Biochemist: Which surface of the target does this nanobody cover?

Structural biologist: A patch of loops, a short strand and one face of a helix on a cyclic-phosphate processing receiver domain-containing protein from the Parcubacteria group. Every structure and binding effect here is computed, not measured.

Biochemist: The target sequence is: MKIFLDDQAWGDVREARVPRGWRVAVNFAEFKALIEESYETGDKVEAISFDNDLGEGSGELIEGVEIMKWLSERYPEIFRPEVEITVHSENVEAKRNMLGKIKFWQERVDELIAAKDRPDPWNELKVK

The starting nanobody, numbered sequentially rather than by an antibody scheme, is: QVQLQESGGGVVGPGGSLRLACAFSGRIYAGLVVAWFRQTPGEERDFVAAIRGLSGLTSYGDFVEGRFTITRDNAKNTVNLQMNFLKPEDTADYYCAADTTGRIGDDFEYWGQGTQVTVSS

Co-folded model of the target and the binder:
């Protein structure tokens, strides 16, 4: 499964913005539902592309920060090297900040998996 | 697999109203999009309206001009198109379509059989 997370992908769906064969999520709720579907069906996450509107400057709840925290707590194996995580943004500062957070979790993935003390979420016996 | 069945087509006078329903069944996908398209003989399909199954976000074709409303009924597992202020130009076969990737395009994965809407003068 390849996931394209972008709240604007809906308004411009007739443009060739989303790569072919990717699943679209327009918010955190849809993203969570795609990850849960991946685990239920055994369609492993191979790639995630994030939007840059996930900045931290406003003091408001920022979906990208919340998504990263949720992934690191619930599904830390998403940060394994086999999963390609990218940011599709023209905002250079927001992209850099997001990539820095992704790198931070990727460097700690083995520690996060061990500390969570939970079954491998991609175990086929657990999909049911 | 998603299965689609349209209903609610018929004949109406100009300025009248119709409500189309699309009953969908099978597996519910995250990011499911349900849409309405229309087609007149010899022409390409026109996008009418779409709704995202989880978020409920909607999109409309330009020609709709606020006359149609797409809604979802979770209890009946249906997507409805309320069509008001109908014009003779709205006469077409109306198709329900679904896509599991969360996009709107000409290549929707699942299509219904269509329902005829006729606006007679």
């Amino acid at each position: 499964m390849k996931i394209f997370l972008d709240d604007q992908a809906w308004g411009d769906v007739r443009e060739a913005r989303v790569p072919r064969g990717w699943r679209v999520a327009v918010n955190f709720a849809e993203f969570k539902a795609l990850i849960e579907e991946s685990y239920e069906t055994g369609d492993k996450v191979e790639a995630i592309s994030f939007d840059n509107d996930l900045g931290e400057g406003s003091g408001e709840l920022i979906e990208g920060v919340e998504i990263m925290k949720w992934l690191s707590e619930r599904y830390p194996e998403i940060f394994r090297p086999e999963v390609e995580i990218t940011v599709h943004s023209e905002n250079v500062e927001a992209k850099r900040n997001m990539l820095g957070k992704i790198k931070f979790w990727q460097e700690r993935v083995d520690e996060l998996i061990a500390a969570k003390d939970r079954p491998d979420p991609w175990n086929e016996l657990k999909v049911k | 697999q998603v299965q689609l069945q349209e209903s609610g087509g018929g004949v109406v006078g100009p300025g009248g109203s119709l409500r189309l329903a699309c009953a969908f069944s099978g597996r519910i996908y995250a990011g499911l999009v349900v849409a309405w398209f229309r087609q007149t003989p010899g022409e390409e399909r026109d996008f009418v309206a779409a709704i995202r199954g989880l978020s409920g976000l909607t999109s409309y074709g330009d020609f709709v001009e606020g006359r149609f409303t797409i809604t979802r009924d979770n209890a009946k597992n249906t997507v409805n198109l309320q069509m008001n202020f109908l014009k003779p130009e709205d006469t077409a076969d109306y198709y329900c379509a679904a896509d599991t990737t969360g996009r709107i395009g000409d290549d929707f994965e699942y299509w219904g059989q269509g329902t005829q809407v006729t606006v007679s003068s």

What does the mutation S55A do?

Structural biologist: Ser55, in the nanobody's CDR2, hydrogen-bonds to Glu30 on the target helix. Alanine is predicted to destabilize the complex greatly, leaving no reliable binding mode. The lost hydroxyl probably explains it.

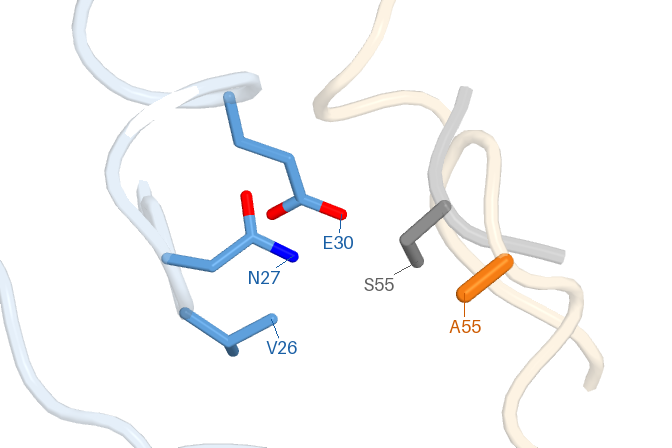
S55A near target Val26, Asn27 and Glu30, with the old side chain gray, the new one orange and target residues blue. Dashes in these pictures mark polar contacts in a single prediction; only those that persist from model to model count as bonds in the text.

Biochemist: And R52L/T101P?

Structural biologist: CDR2's Arg52 lies against target Trp10 and Val26, salt-bridges to Glu30 and hydrogen-bonds to the Val24 backbone. CDR3's Thr101 contacts target Arg23 and pairs backbones with Val24. The variant scores far below the start and cannot be placed with confidence. Leucine lacks the charge and proline the backbone NH, so either could be responsible.

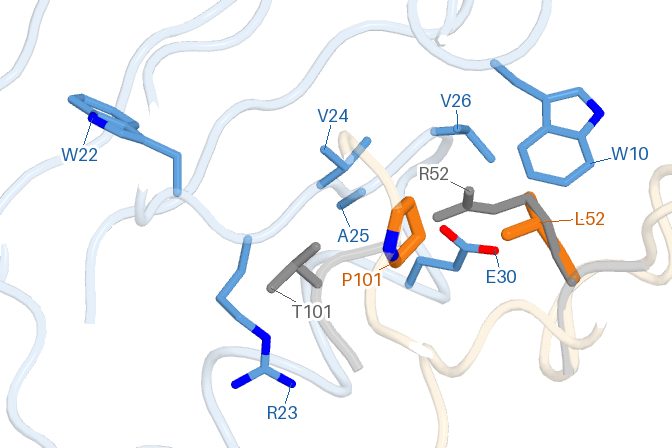
R52L/T101P overlaid on the earlier pose, near target Trp10, Arg23, Val24 and Glu30.

Biochemist: What about I104K?

Structural biologist: Ile104, in CDR3, rests against target Trp10 and Val13. Predicted binding is much weaker, with no dependable pose. This hydrophobic patch probably tolerates a charge poorly.

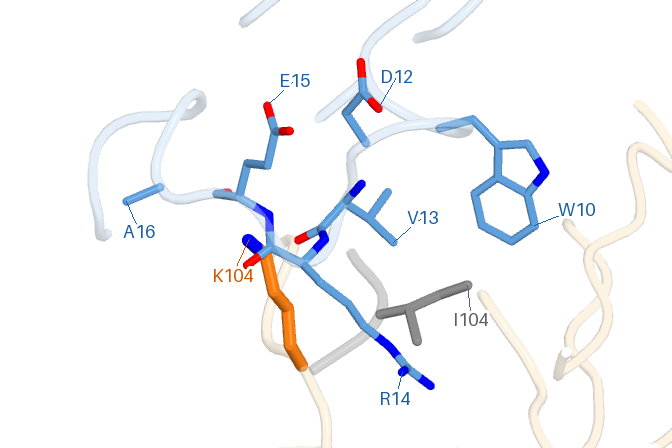
I104K overlaid on the earlier pose, near target Trp10 and Val13.

Biochemist: How does S55R/S59T fare?

Structural biologist: Ser55 bonds to target Glu30, and CDR2's Ser59 touches target Trp10. The pair underperforms badly in silico, and its placement is uncertain. Arginine may be too long despite its complementary charge, though Thr59 could contribute.

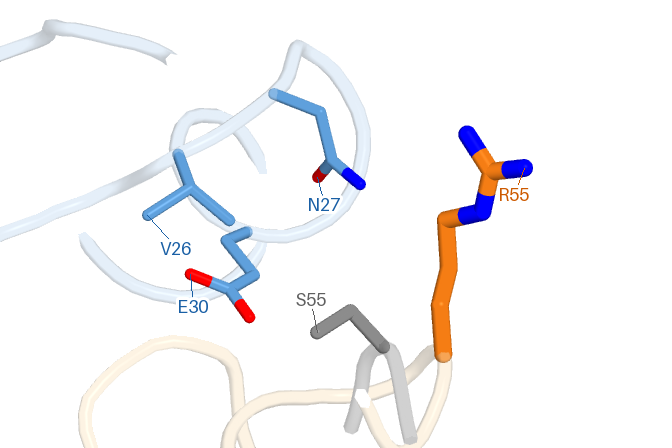
S55R overlaid on the earlier pose, near target Val26, Asn27 and Glu30.

Biochemist: And I51L?

Structural biologist: Ile51, in CDR2, only grazes target Trp10. The mutant scores below the start. Leucine grazes it too, so the contacts offer no explanation.

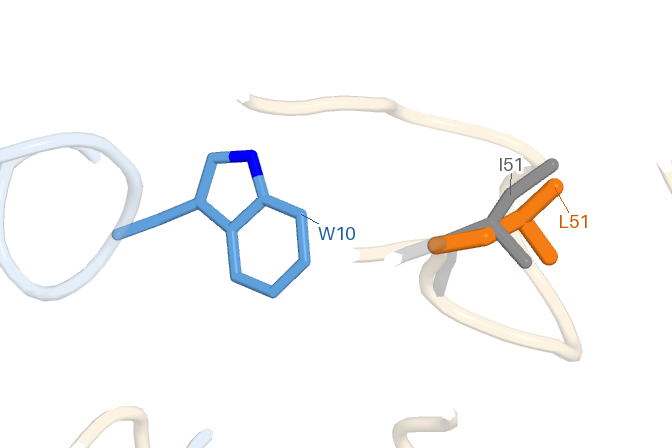
I51L near target Trp10.

Biochemist: What happens with S55V/I104L?

Structural biologist: These replace the partner of target Glu30 and the isoleucine on target Trp10 and Val13. Together they are predicted to diminish binding sharply, and no clear pose emerges. Valine cannot hydrogen-bond to the glutamate, although leucine's shape may also matter.

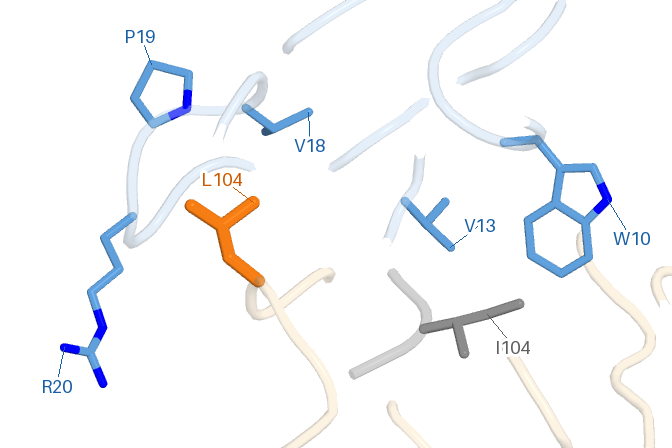
I104L overlaid on the earlier pose, near target Trp10, Val13 and Val18.

Biochemist: And R27N/A50F/R103V?

Structural biologist: CDR1's Arg27 brushes target Glu37 and Thr41, CDR2's Ala50 meets Trp10, and CDR3's Arg103 leans on Val18. This variant falls far below the start in predicted binding, without a trustworthy pose. Phenylalanine might crowd the tryptophan, but the effects are inseparable.

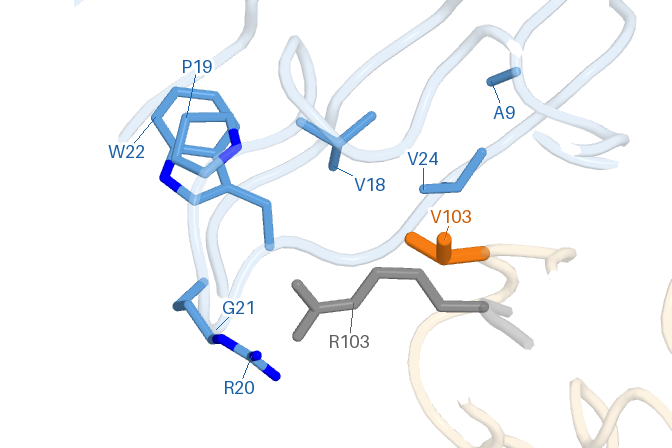
R103V near target Val18, Pro19 and Arg20.

Biochemist: What about S55T/L57I/D106Y?

Structural biologist: Ser55 bonds to target Glu30, CDR2's Leu57 lies on Trp10, and CDR3's Asp106 has no steady partner. The combination is predicted to bind more tightly and becomes the current lead. Thr55 keeps the hydrogen bond, Ile57 skims target Trp10, Val26 and Asn27, and Tyr106 makes no lasting contact. Arg52 also gains packing against target Glu30. Keeping the hydroxyl probably helps, but no single mutation can take the credit.

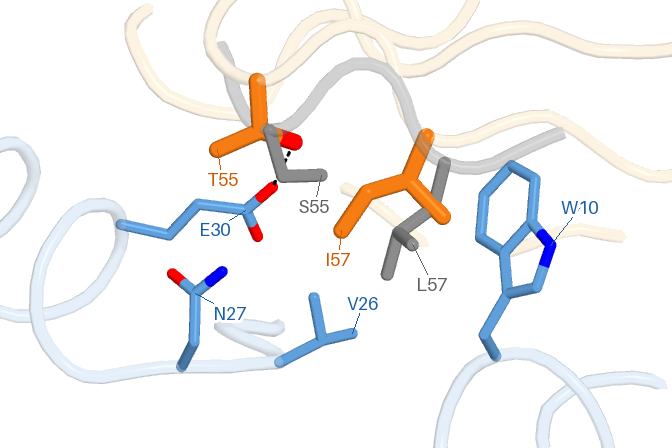
S55T/L57I near target Trp10, Val26, Asn27 and Glu30.

Biochemist: Building on that, G31S/I104F?

Structural biologist: CDR1's Gly31 hardly reaches target Arg23 and Leu34, while Ile104 sits on Trp10 and Val13. The pair outperforms the current lead in silico and is carried forward. Ser31 hydrogen-bonds to target Arg23, and Phe104 lies against Trp10 and Gly11. The new bond, the broad aromatic face or both may help.

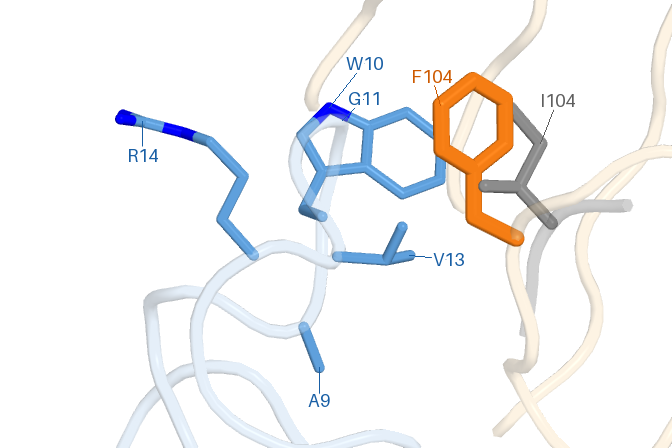
I104F near target Trp10, Gly11 and Val13.

Biochemist: And T55D/R103P/F104Y?

Structural biologist: Thr55 bonds to target Glu30, and Phe104 covers Trp10 and Gly11. Arg103 now hydrogen-bonds to the backbone of target Val18 and Pro19, beside the like-charged Arg20. The trio is predicted to destabilize the complex severely, leaving the pose unresolved. Aspartate may repel the glutamate and proline cannot donate hydrogen bonds; tyrosine's role is unknown.

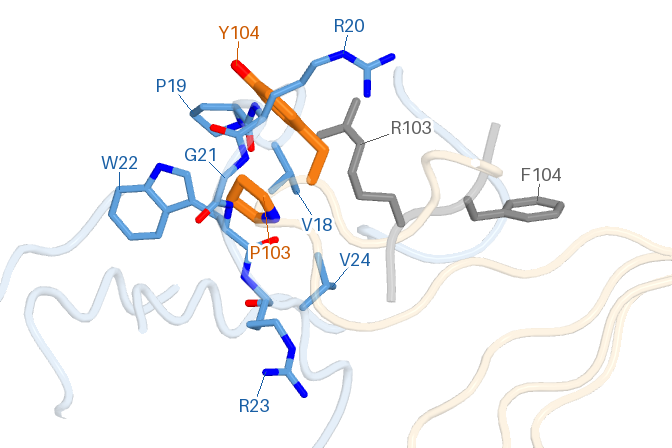
F104Y and R103P overlaid on the earlier pose, near target Val18, Pro19 and Arg20.

Biochemist: What does I57L/F104L do?

Structural biologist: Both old residues now contact target Trp10, and Phe104 also meets Gly11. The variant is predicted to bind more weakly than the current lead. Leu57 only skims target Trp10 and Val26. Leu104 keeps Trp10 and gains a backbone hydrogen bond to Glu15, but loses Gly11. Looser packing around the tryptophan is a plausible cause.

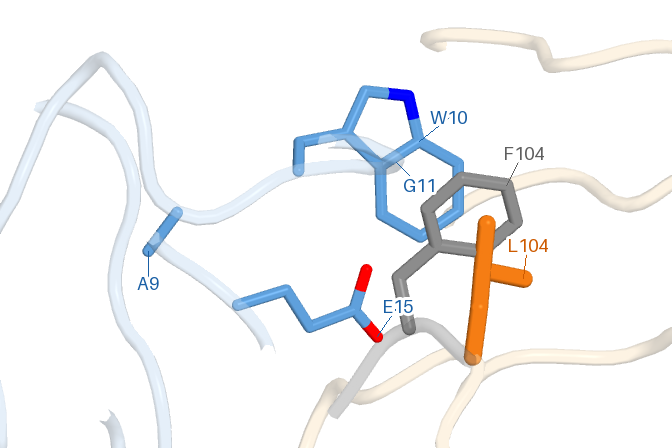
F104L near target Trp10, Gly11 and Glu15.

Biochemist: And R27P/I51E/D107G?

Structural biologist: In the current lead, Arg27 salt-bridges to target Glu37, close to the like-charged Arg23. CDR3's Asp107 salt-bridges to target Arg20, and Ile51 brushes Trp10. The trial scores far below that design, with no convincing pose. Losing both bridges could explain it, as could a charge at the probably inward-facing position 51.

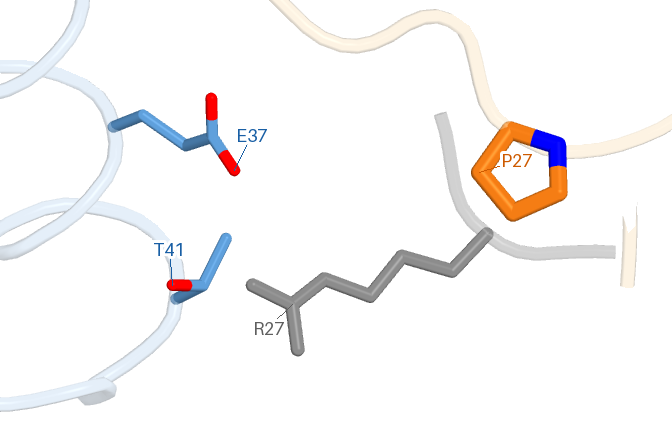
R27P near target Glu37 and Thr41.

Biochemist: How about Y29T/S31L?

Structural biologist: CDR1's Tyr29 lightly touches target Arg23 and Glu37, and Ser31 bonds to Arg23. Predicted binding diminishes greatly. Thr29 still grazes the arginine, while Leu31 trades the bond for packing on target Glu30 and Leu34. Tyr106 gains target Arg14, but Arg27 loses its bridge and the nanobody's Ala30 leaves target Ala33 and Leu34. CDR1 seems to be pushed off its seat on the helix.

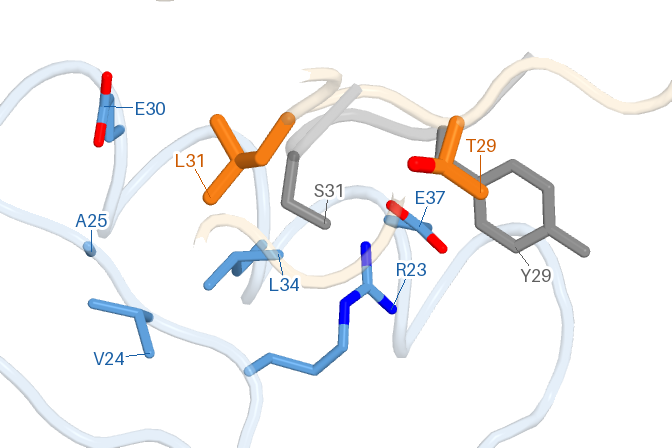
S31L and Y29T near target Arg23, Glu30, Leu34 and Glu37.

Biochemist: And V33L/L54W?

Structural biologist: CDR1's Val33 contacts target Trp10, and CDR2's Leu54 rests on Glu30. The pair underperforms heavily in silico and has no well-defined placement. Both replacements are larger, so crowding is plausible.

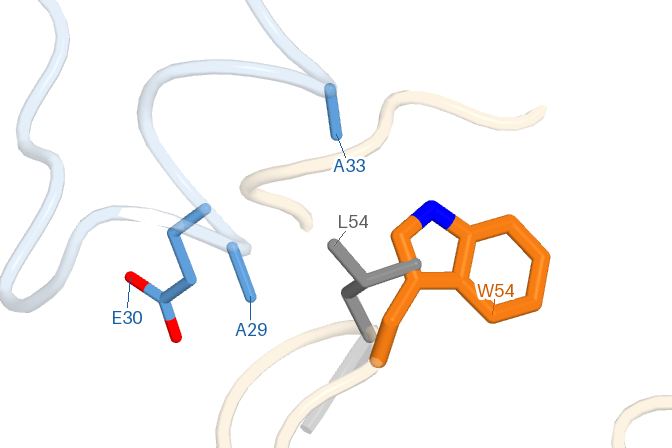
L54W near target Ala29, Glu30 and Ala33.

Biochemist: What about G53W?

Structural biologist: Gly53, in CDR2, has no steady contact with the target. Tryptophan is predicted to boost binding, and this becomes the current lead. It makes no steady contact either, so the interface does not explain the gain; an effect on loop shape is only a guess.

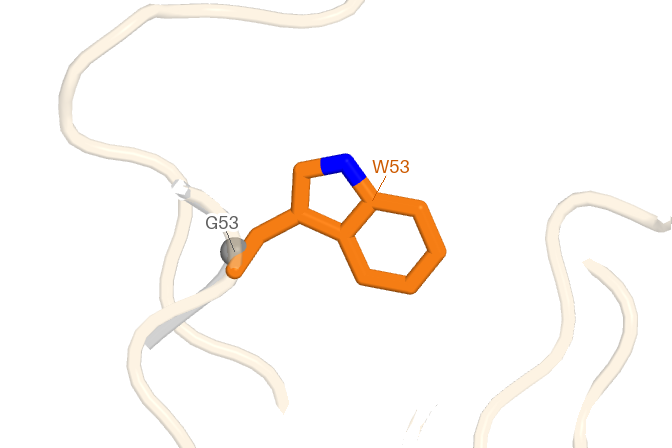
G53W, with no target residue close enough to be drawn.

Biochemist: And Y29Q/T58Y/G102V?

Structural biologist: Tyr29 brushes target Arg23 and Glu37, CDR2's Thr58 makes a backbone hydrogen bond to Trp10, and CDR3's Gly102 grazes Val24. The variant scores below the current lead. Gln29 meets target Glu37, and Val102 contacts Val18 and Val24 and pairs backbones with Trp22. Other contacts appear too, but Tyr58 lacks the hydrogen bond, Val33 and Ala50 leave target Trp10, and Arg27's bridge breaks. Those losses apparently outweigh the gains.

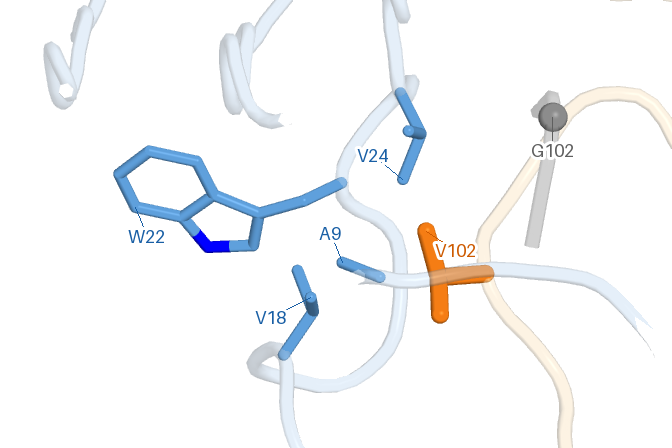
G102V near target Val18, Trp22 and Val24, with the old binder overlaid on the new pose.

Biochemist: What does Y29E/G102Q do?

Structural biologist: Tyr29 again starts with light contact to target Arg23 and Glu37, and Gly102 to Val24. The pair is predicted to bind much more weakly. Glu29 salt-bridges to target Arg23 but sits near the like-charged Glu37, and Gln102 reaches Trp10 and Val24. Despite further new contacts, Arg27's bridge goes, as do the links from Ala50 and Thr58 to target Trp10. Repulsion or added bulk may shift the nanobody.

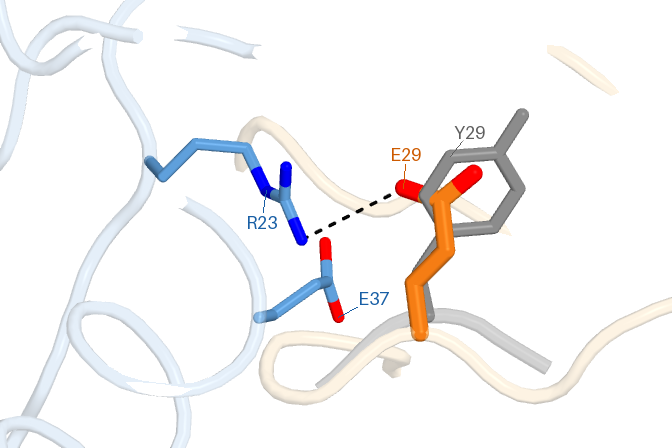
Y29E near target Arg23 and Glu37.

Biochemist: Which design is best overall?

Structural biologist: The one carrying G31S/G53W/S55T/L57I/I104F/D106Y. It scores far above the start, with a confidently predicted interface: QVQLQESGGGVVGPGGSLRLACAFSGRIYASLVVAWFRQTPGEERDFVAAIRWLTGITSYGDFVEGRFTITRDNAKNTVNLQMNFLKPEDTADYYCAADTTGRFGYDFEYWGQGTQVTVSS

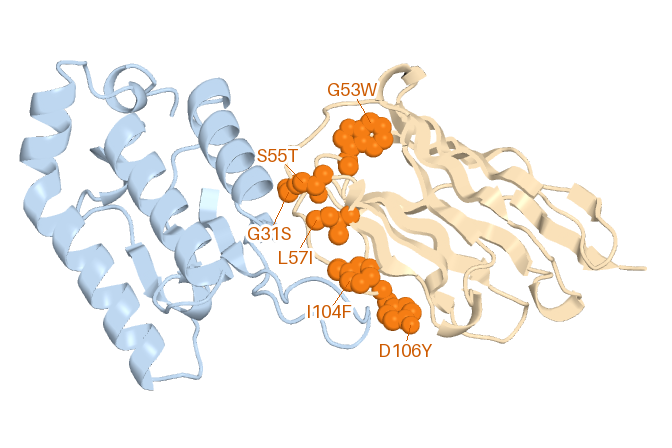
The final complex, with the target pale blue, the nanobody pale orange and side chains that differ from the start as orange spheres.

Biochemist: So what does this target want from a binder?

Structural biologist: The predictions favor enclosing target Trp10 with the nanobody's compact Val33, Ala50, Ile57 and Ser59, a hydrophobic residue such as Phe104, and the backbone bond from Thr58. Target Glu30 is best met by Arg52 and a small hydroxyl side chain at 55, with Leu54 alongside. Along the target strand, Thr101 pairs backbones with Val24 and Ser31 bonds to Arg23. On the helix, the nanobody's Ala30 fits against Ala33 and Leu34. At the edges, Arg27 and Asp107 complement target Glu37 and Arg20. Trp53 and Ile51 are also favored, for unclear reasons.

The predictions argue against losing the hydroxyl at 55 or putting lysine at 104. Less certainly, since these mutations come in groups, they disfavor replacing Tyr29, adding bulk at 31, 33, 50, 54 or 102, and gaining new contacts at the expense of the grip on target Trp10 and Glu37.